Substitutions in a nanobody against a bacterial rhodanese-related sulfurtransferase

The nanobody (VHH) covers a patch of strands and flanking loops on its target, a bacterial rhodanese-related sulfurtransferase. The strands present nonpolar side chains among several charged ones, and the loops are largely acidic, with a tryptophan at the interface. All structures and binding outcomes described here are computed rather than measured.

Target sequence: MVDLSMLDWLEEWYQGQCNGDWEHQYGIKIDTIDNPGWEVSIDLHGTRLYGRKFTDVRFQYDDEIDWFFVTIRDGTFNGVGGARNLSNIIGEFKKFVMDTQREIDQLDT

Starting nanobody sequence: EVQLVESGGGLVQPGGSLTLSCAASGSISRFEALAWYRQAPGKKRELVAGILKSGMEIYMDSVKGRFTISRDNAKNSVYLQMNSLRAEDTAVYYCAAAKAVPAIMLGKPDYWGQGTLVTVSS

Predicted starting complex, target first:
């Protein structure tokens, strides 16, 4: 098994949502912000993540370089962070996906 | 330097609505984040809502679904629409602006307004 990077994981998740309909209405946006830093939006509508409980994640190392914040609003996963925090934001999304899948698996027992 | 002036505070009954306004003396388009904080008697000032330059909105859990932050760059103004008000929303509300997003998350924005009192009481 190849140990996948966070970007490879996100690509695989995105591909898994593509069903001929979702990718024409929804998607993923990753943009830079003038801090510097990153901003991430991931549409959750039409996915198994929609409507799931999520606790906001706030992580600050008491400087403007190493920080990030993640929240869900109006069916969209939103993350913002410093220039080196893109993988942390995507990592929190991965954790949310994995936690949701674990919850689903437990209900099947 | 930018000055921020809040207005729209007042007395309202539980379940009521208010719109707070914050007028800036200069352009707000250069700030990465604009925010509303509040401070109830005997409590620390806390972030209520933030809006980033991109339009991303941040809310504290207790106000999600009831409050909406917005901005109008042409009018150099920030707004907080407060619906379904509760007694625990009673506080002095402060408008704030930051050149960097982490500053509002740390409660250390670059500019503060003077505050407007909101009282929710029957």
């Amino acid at each position: 098994m190849v140990d996948l990077s966070m970007l490879d994981w996100l690509e695989e998740w995105y591909q898994g949502q593509c069903n001929g309909d979702w990718e024409h209405q929804y998607g993923i946006k990753i943009d830079t912000i003038d801090n510097p830093g990153w901003e991430v939006s991931i549409d959750l509508h039409g996915t198994r993540l929609y409507g799931r409980k999520f606790t906001d994640v706030r992580f600050q190392y008491d400087d403007e370089i190493d920080w990030f914040f993640v929240t869900i609003r109006d069916g969209t996963f939103n993350g913002v962070g410093g220039a080196r925090n893109l993988s942390n934001i995507i990592g929190e999304f991965k954790k949310f996906v994995m936690d949701t899948q674990r919850e689903i698996d437990q209900l099947d027992t | 330097e930018v000055q921020l002036v809040e207005s729209g505070g007042g007395l309202v009954q539980p379940g009521g609505s208010l719109t707070l306004s914050c007028a800036a003396s200069g352009s707000i388009s250069r700030f990465e984040a604009l925010a509303w904080y509040r401070q109830a008697p005997g409590k620390k000032r806390e972030l209520v809502a933030g809006i980033l330059k991109s339009g991303m909105e941040i809310y504290m859990d207790s106000v999600k679904g009831r409050f909406t932050i917005s901005r109008d760059n042409a009018k150099n103004s920030v707004y907080l629409q407060m619906n379904s008000l509760r007694a625990e929303d009673t506080a002095v509300y402060y408008c704030a602006a930051a050149k960097a997003v982490p500053a509002i998350m740390l409660g250390k924005p670059d500019y503060w307004g003077q505050g407007t009192l909101v009282t929710v009481s029957s």

Numbering runs sequentially along each chain and follows no antibody scheme. In the starting model, the nanobody's CDR2 lies across the strands, with L52, M56 and I58 covering the area around target F69 and V80. Its CDR3 reaches the loops, with V101 and P102 against target W67, and M105 and L106 against target Q60. Each variant is made from the best design so far, initially the starting nanobody, and ranked against it. All substitutions are in the nanobody.

For K99S+M105Q, the overall prediction is poorer binding. In CDR3, K99 only grazes target D34 and N35, whereas M105 rests against target R58, Q60 and F69. Glutamine has roughly the reach of methionine but brings a polar amide to the target's phenyl ring, a plausible cost. The variant cannot be placed confidently on the target, so its contacts are unknown, and neither substitution is kept.

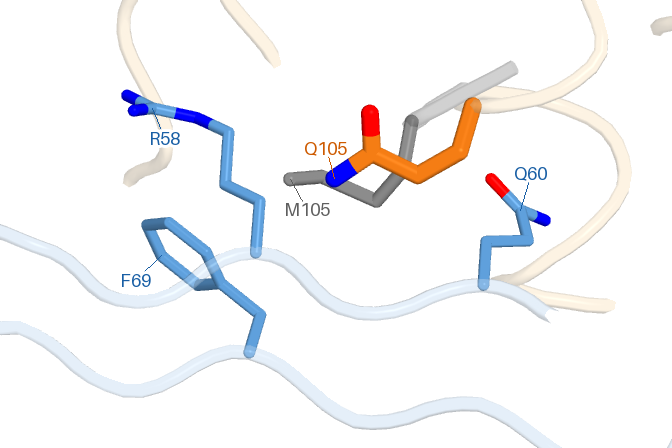
M105Q is shown with target R58, Q60 and F69, with the old side chain in gray, the new one in orange and target residues in blue. Here and below, any dashes link polar atoms that lie close in one sampled model; the text counts only contacts that most of the models share.

Following S54Y+M105Y, the nanobody is expected to bind much less tightly. S54 in CDR2 forms a hydrogen bond with target E39, and tyrosine would carry its hydroxyl much farther from the backbone. At position 105, tyrosine adds both a ring and a polar tip near target F69. No reliable complex emerges to show which change is harder to accommodate, and the pair is dropped.

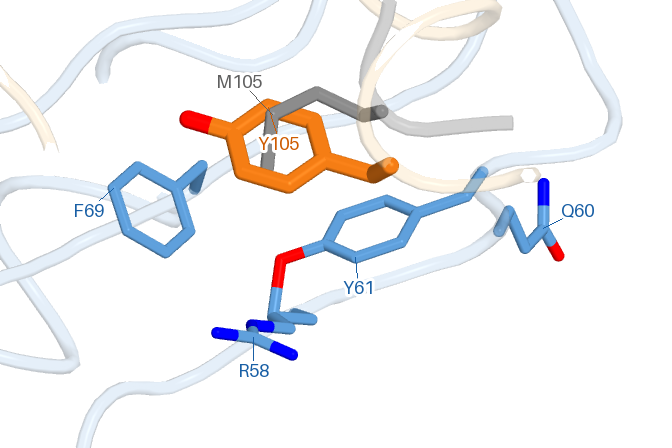
M105Y is shown with target R58, Q60, Y61 and F69.

In the prediction, M56Q+Y59N seems to hurt binding greatly. Both positions lie in CDR2, where M56 spreads over target F69, N78, G79 and V80, and Y59 leans on target R73. The new arrangement is unresolved, but exchanging a thioether and an aromatic ring for two amides probably sacrifices nonpolar contact with the strands. The starting design stays in place.

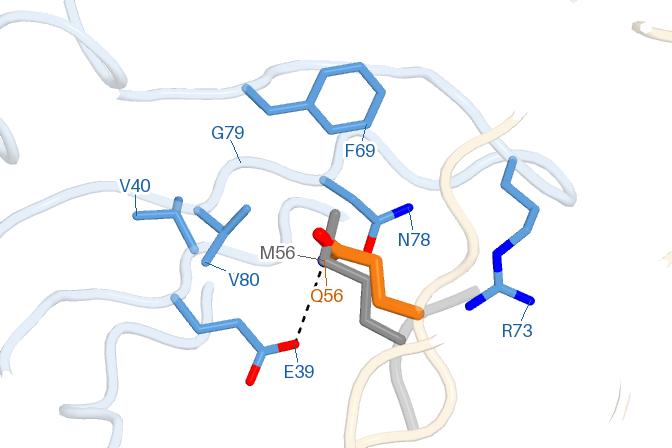
M56Q is shown with target residues including F69, N78, G79 and V80.

For the S54R+M56K+M105Y variant, predicted binding deteriorates sharply. An arginine at position 54 could in principle pair with target E39, but it is far longer than the serine that bonds there. Lysine at position 56 also puts a charge where methionine covers target F69 and V80. With no trustworthy placement, these possible costs cannot be separated from that of Y105, and all three substitutions are discarded.

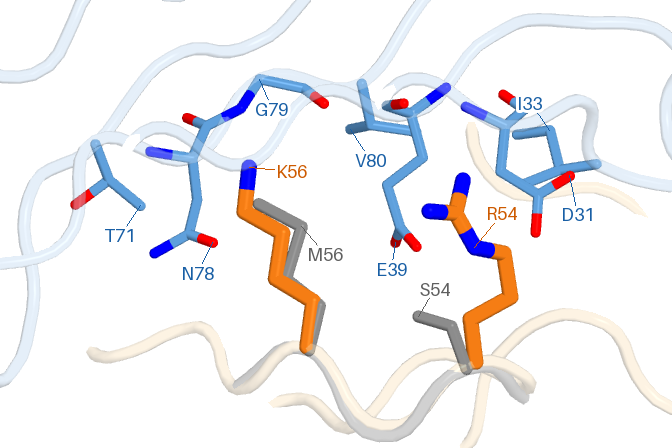
M56K and S54R, laid onto the earlier design's pose, are shown with target residues including I33, E39, N78 and V80.

It seems that S54M+M56R+K99L is strongly unfavorable to modelled binding. Methionine lacks the hydroxyl that S54 offers target E39, arginine brings charge to the nonpolar contact made by M56, and leucine removes a positive charge near target D34. The binding geometry is uncertain, although the slight original contact of K99 makes the CDR2 changes the likelier causes. None is carried forward.

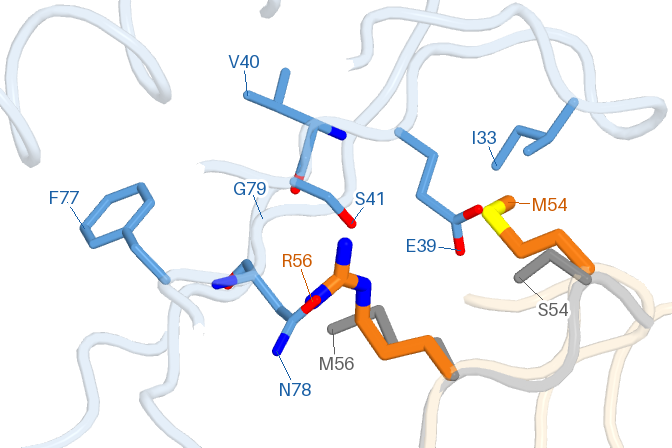
M56R and S54M, superimposed on the earlier design's pose, are shown with target residues including I33, E39, N78 and G79.

The E32L+P102W+M105S variant is predicted to bind the target far worse. Leucine should relieve the repulsion between E32 in CDR1 and target D34. In CDR3, however, bulky tryptophan replaces a compact proline lying against target E64 and W67, and serine is too short to fill the space of M105. These changes may outweigh any relief, though no dependable structure confirms this. The variant is set aside.

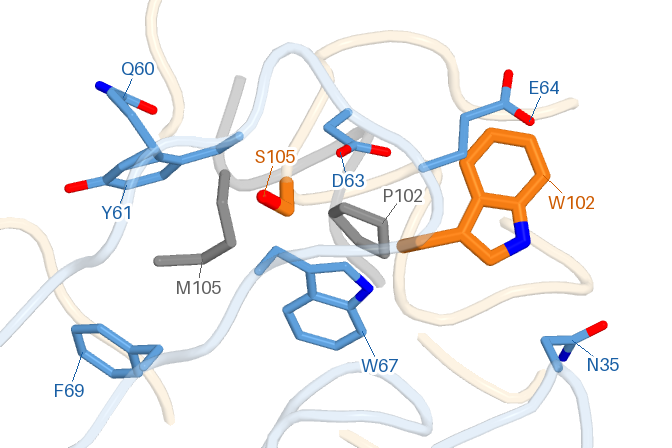
P102W and M105S are shown with target residues including N35, Q60, E64, W67 and F69.

The net computed result of E32Q+S54D+M105I is poorer binding. Glutamine removes the like-charge pairing with target D34, but aspartate at position 54 would create another with target E39. Isoleucine keeps position 105 nonpolar, yet it branches near the backbone and may not reach target F69 as methionine does. These readings are inferences, since the complex is poorly defined, and the starting design remains the best so far.

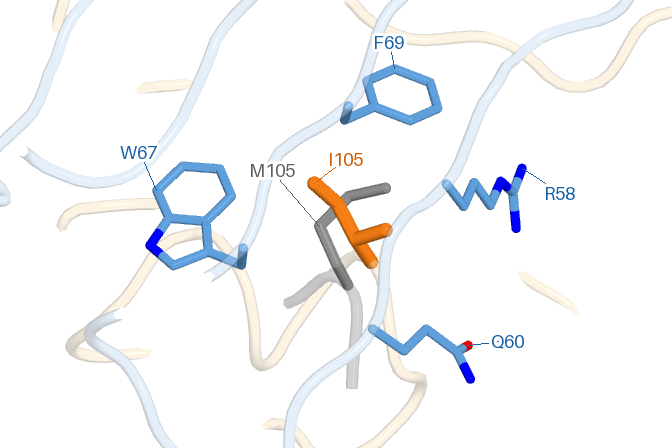
M105I is shown with target R58, Q60, W67 and F69.

Following L52W+K99G, the nanobody is expected to hold the target much less tightly. L52 in CDR2 sits against target V80, where an indole may be too large to fit. Glycine at position 99 gives up little direct contact but could loosen CDR3. The prediction settles on no convincing orientation, and neither substitution is retained.

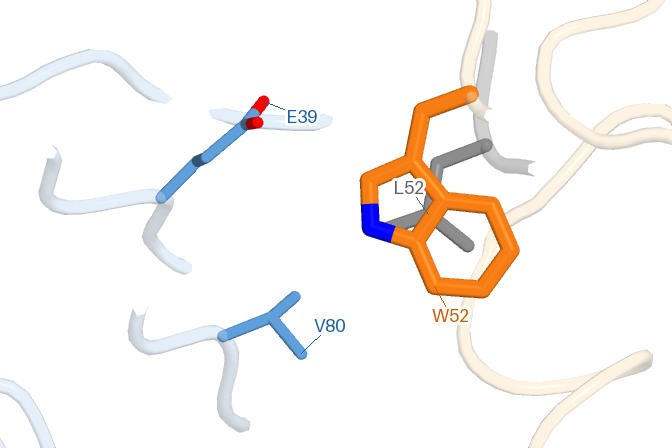
L52W is shown with target E39 and V80.

In the model, A100G+M105F seems to help binding. F105 keeps the contacts that methionine makes with target R58 and F69, while losing that with target Q60. A flat, nonpolar ring plausibly suits a neighboring phenylalanine and arginine. Position 100 in CDR3 is peripheral: alanine brushes target N35 and E64, and glycine brushes only the former. The separate contributions are unknown, as is whether the earlier Y105 variants suffer from the extra hydroxyl or from their CDR2 changes. Both substitutions enter the best design so far.

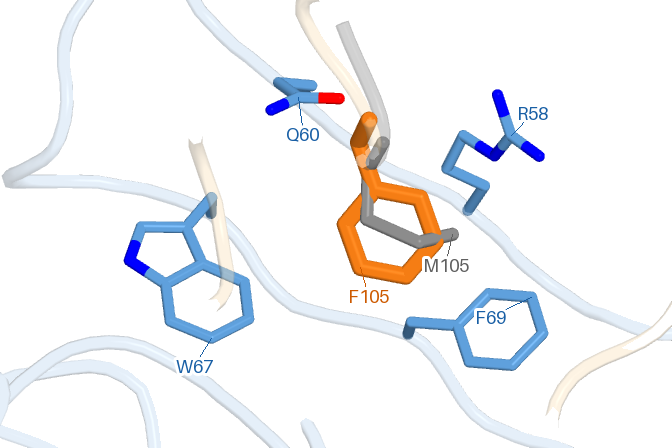
M105F is shown with target R58, Q60, W67 and F69.

For the S54T+I58R variant, computed binding deteriorates markedly. Threonine retains a hydroxyl for target E39 but adds a methyl group beside it. The larger chemical change is at nanobody position 58, where arginine replaces an isoleucine resting on target F69 and brings positive charge to strands that already carry target R58 and R73. That mismatch is a reasonable suspect, although the new contacts cannot be established. The pair is not kept.

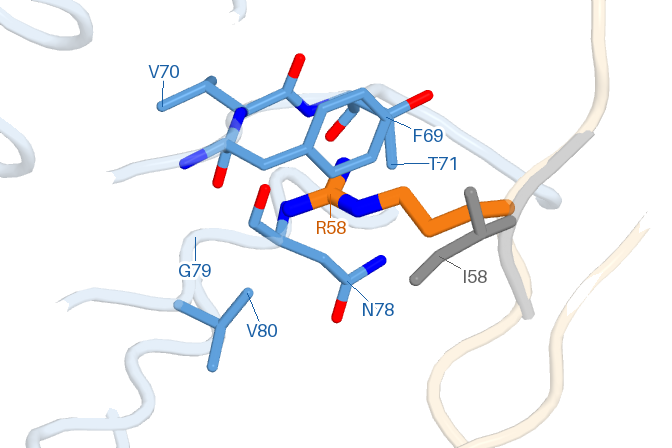
I58R, laid onto the earlier design's pose, is shown with target residues including F69, T71, N78 and V80.

It seems that S54A+Y59N+L106F, placed in the best design so far, is highly unfavorable to predicted binding. Alanine cannot form the side-chain hydrogen bond to target E39, and asparagine removes the ring that meets target R73. In CDR3, L106 lies against target Q60 and D63, a polar surface to which phenylalanine offers no complementary charge. No credible complex is obtained, and the variant is dropped.

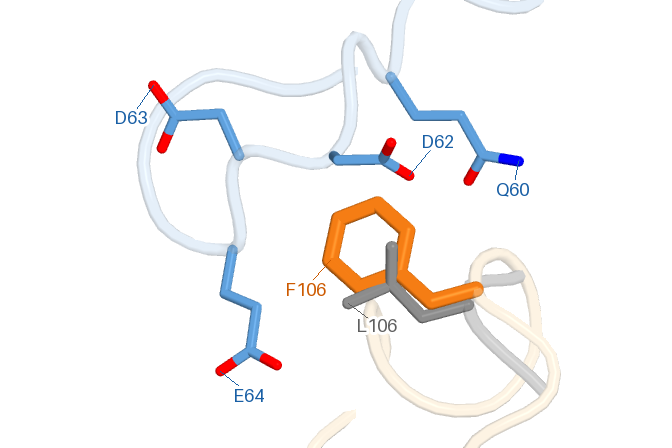
L106F is shown with target Q60, D62, D63 and E64.

The G100A+P102N+L106R variant is predicted to bind the target better. Whereas P102 simply rests on target E64 and W67, N102 keeps the tryptophan contact, makes a backbone hydrogen bond with target N35 and bonds to the backbone of target E64. R106 lies along target D63 and E64 and forms a salt bridge with the latter. Both changes appear to suit these polar, acidic loops, though neither is tested alone. The restored A100 makes only marginal contact.

Elsewhere in the nanobody, Y59 gains a backbone hydrogen bond to target R58, V101 reaches target I33, and F105 trades its contact with target R58 for one with target W67. This becomes the best design so far, differing from the start by P102N+M105F+L106R.

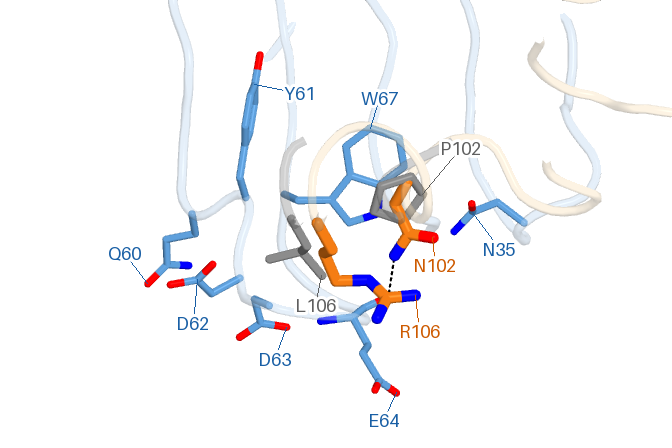
P102N and L106R are shown with target residues including N35, D63, E64 and W67.

On balance, N102F+R106L gives poorer predicted binding. F102 retains the backbone hydrogen bond to target N35 and contacts target D63, E64 and W67, but loses the bond to the target E64 backbone. L106 cannot form a salt bridge and only skims target Q60 and D62. Nonpolar contact appears to be a poor replacement for polar interactions on this loop, so N102 and R106 stay.

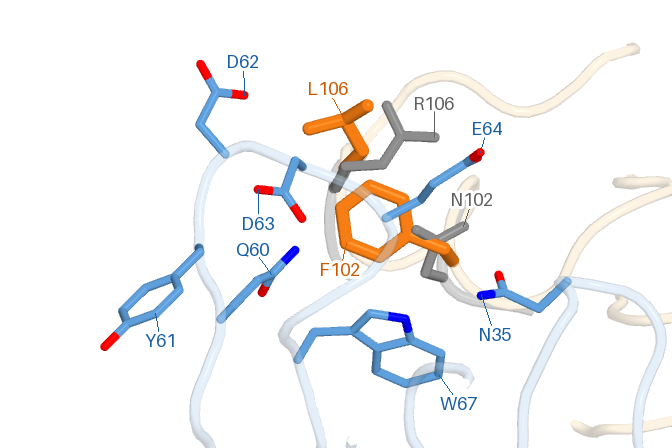
N102F and R106L are shown with target residues including N35, Q60, D62, D63, E64 and W67.

Following I58R+Y59W, much weaker binding is expected. Arginine again displaces the isoleucine that touches target F69, and tryptophan enlarges the ring beside target R73. The variant has no well-defined position on the target and is discarded. Both variants containing I58R fare very poorly, which suggests a need for a nonpolar side chain there, although each carries a second substitution.

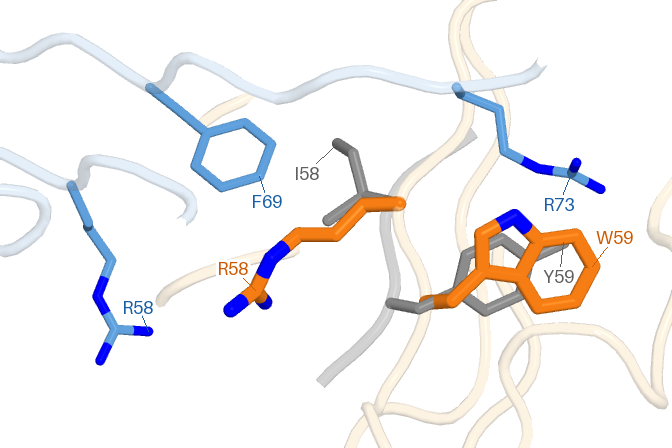
I58R and Y59W are shown with target R58, F69 and R73.

As modelled, S54F+R106W seems to hurt binding. F54 fits against target I33, E39 and V80, so a ring can be accommodated here, but the serine's hydrogen bond is gone. W106 contacts target Q60 and D63 without replacing the salt bridge to target E64. The nanobody also loses the bonds from Y59 to target R58 and from N102 to target E64, along with the contact between V101 and target I33. The added bulk apparently fails to repay these losses, and neither change is kept.

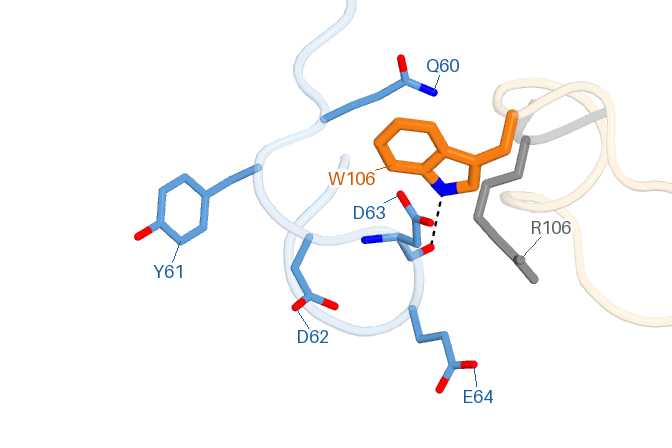
R106W is shown with target Q60, Y61, D62, D63 and E64.

For the E32Q+N102Y+R106L variant, binding is predicted to deteriorate. Q32 stays against target D34 without the charge repulsion. Y102 hydrogen bonds to target E64 and touches target W67 but gives up the bond to target N35, while L106 loses the salt bridge and scarcely reaches target Y61 and D62. Nanobody K99 gains a backbone bond to target N35, M56 shifts from target F69 toward target E39, and Y59 loses its bond to target R58. The resemblance to N102F+R106L points to the CDR3 changes as the likely cost. The variant is not retained.

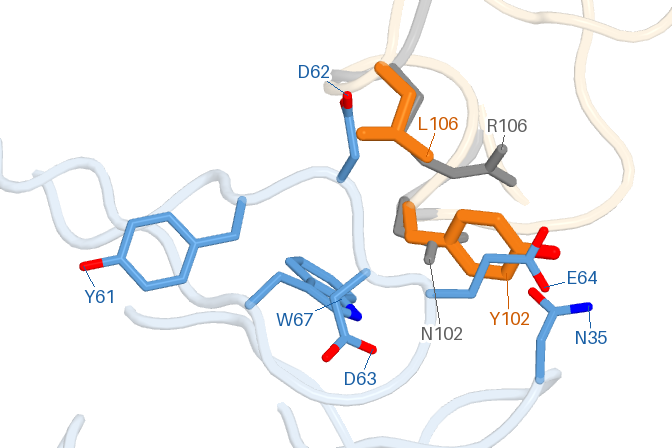
N102Y and R106L are shown with target N35, Y61, D62, D63, E64 and W67.

It seems that E32Q+Y59F is favorable to computed binding. Q32 preserves the contact with target D34 while removing a negative charge beside it, and F59 keeps an aromatic ring against target R73. Relief of repulsion is a plausible explanation, but the two substitutions are not separated. The other contacts do not explain the gain: position 59 loses its backbone bond to target R58, N102 its bond to target E64, V101 its contact with target I33, and F105 a contact with target V80. Both substitutions are carried forward.

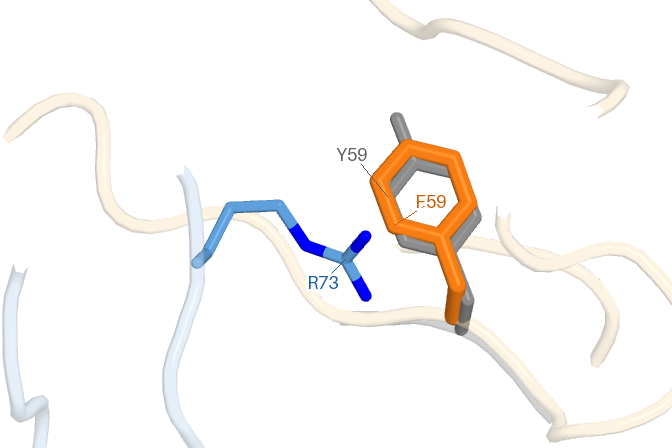
Y59F is shown with target R73.

The best design overall carries E32Q+Y59F+P102N+M105F+L106R. Its predicted binding is far better than that of the starting nanobody, and its interface is modelled with moderate confidence.

Final nanobody sequence: EVQLVESGGGLVQPGGSLTLSCAASGSISRFQALAWYRQAPGKKRELVAGILKSGMEIFMDSVKGRFTISRDNAKNSVYLQMNSLRAEDTAVYYCAAAKAVNAIFRGKPDYWGQGTLVTVSS

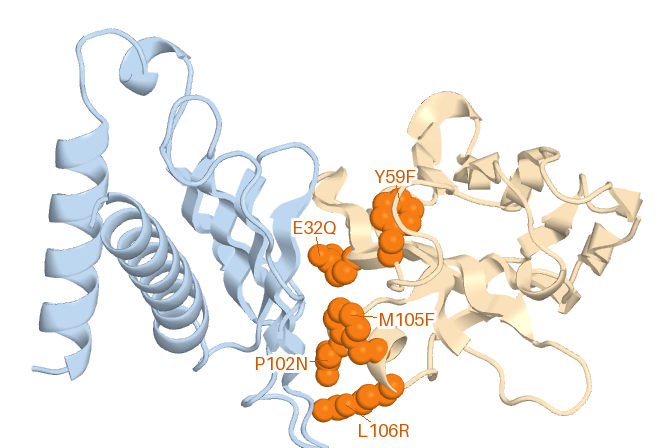
The final complex is shown with the target in pale blue, the nanobody in pale orange and the side chains that differ from the start as orange spheres.

The predictions favor a binder that covers this target's strands with nonpolar side chains and meets its loops with polar ones, although every preference is inferred from combined substitutions. Nanobody L52, M56 and I58 cover target F69 and V80, V101 contacts target W67 and V80, and a phenyl ring at position 105 spans target Q60, W67 and F69. A second phenyl ring at position 59 suits target R73, a small serine at position 54 bonds to target E39, and framework K64 pairs with target D56.

At the loops, the predictions favor a neutral amide at nanobody position 32 beside target D34, asparagine at 102 bonding to target N35, and arginine at 106. In the final model that arginine bonds to the backbone of target Y61 instead of pairing with target E64, so its value may lie in general compatibility with the acidic loop more than in one salt bridge. The changes to avoid, on these predictions, are charged or polar side chains at nanobody positions 56 and 58, tryptophan at 52, replacement of S54, loss of the ring at 59, glutamine or serine at 105, and aromatic bulk at 102 or 106.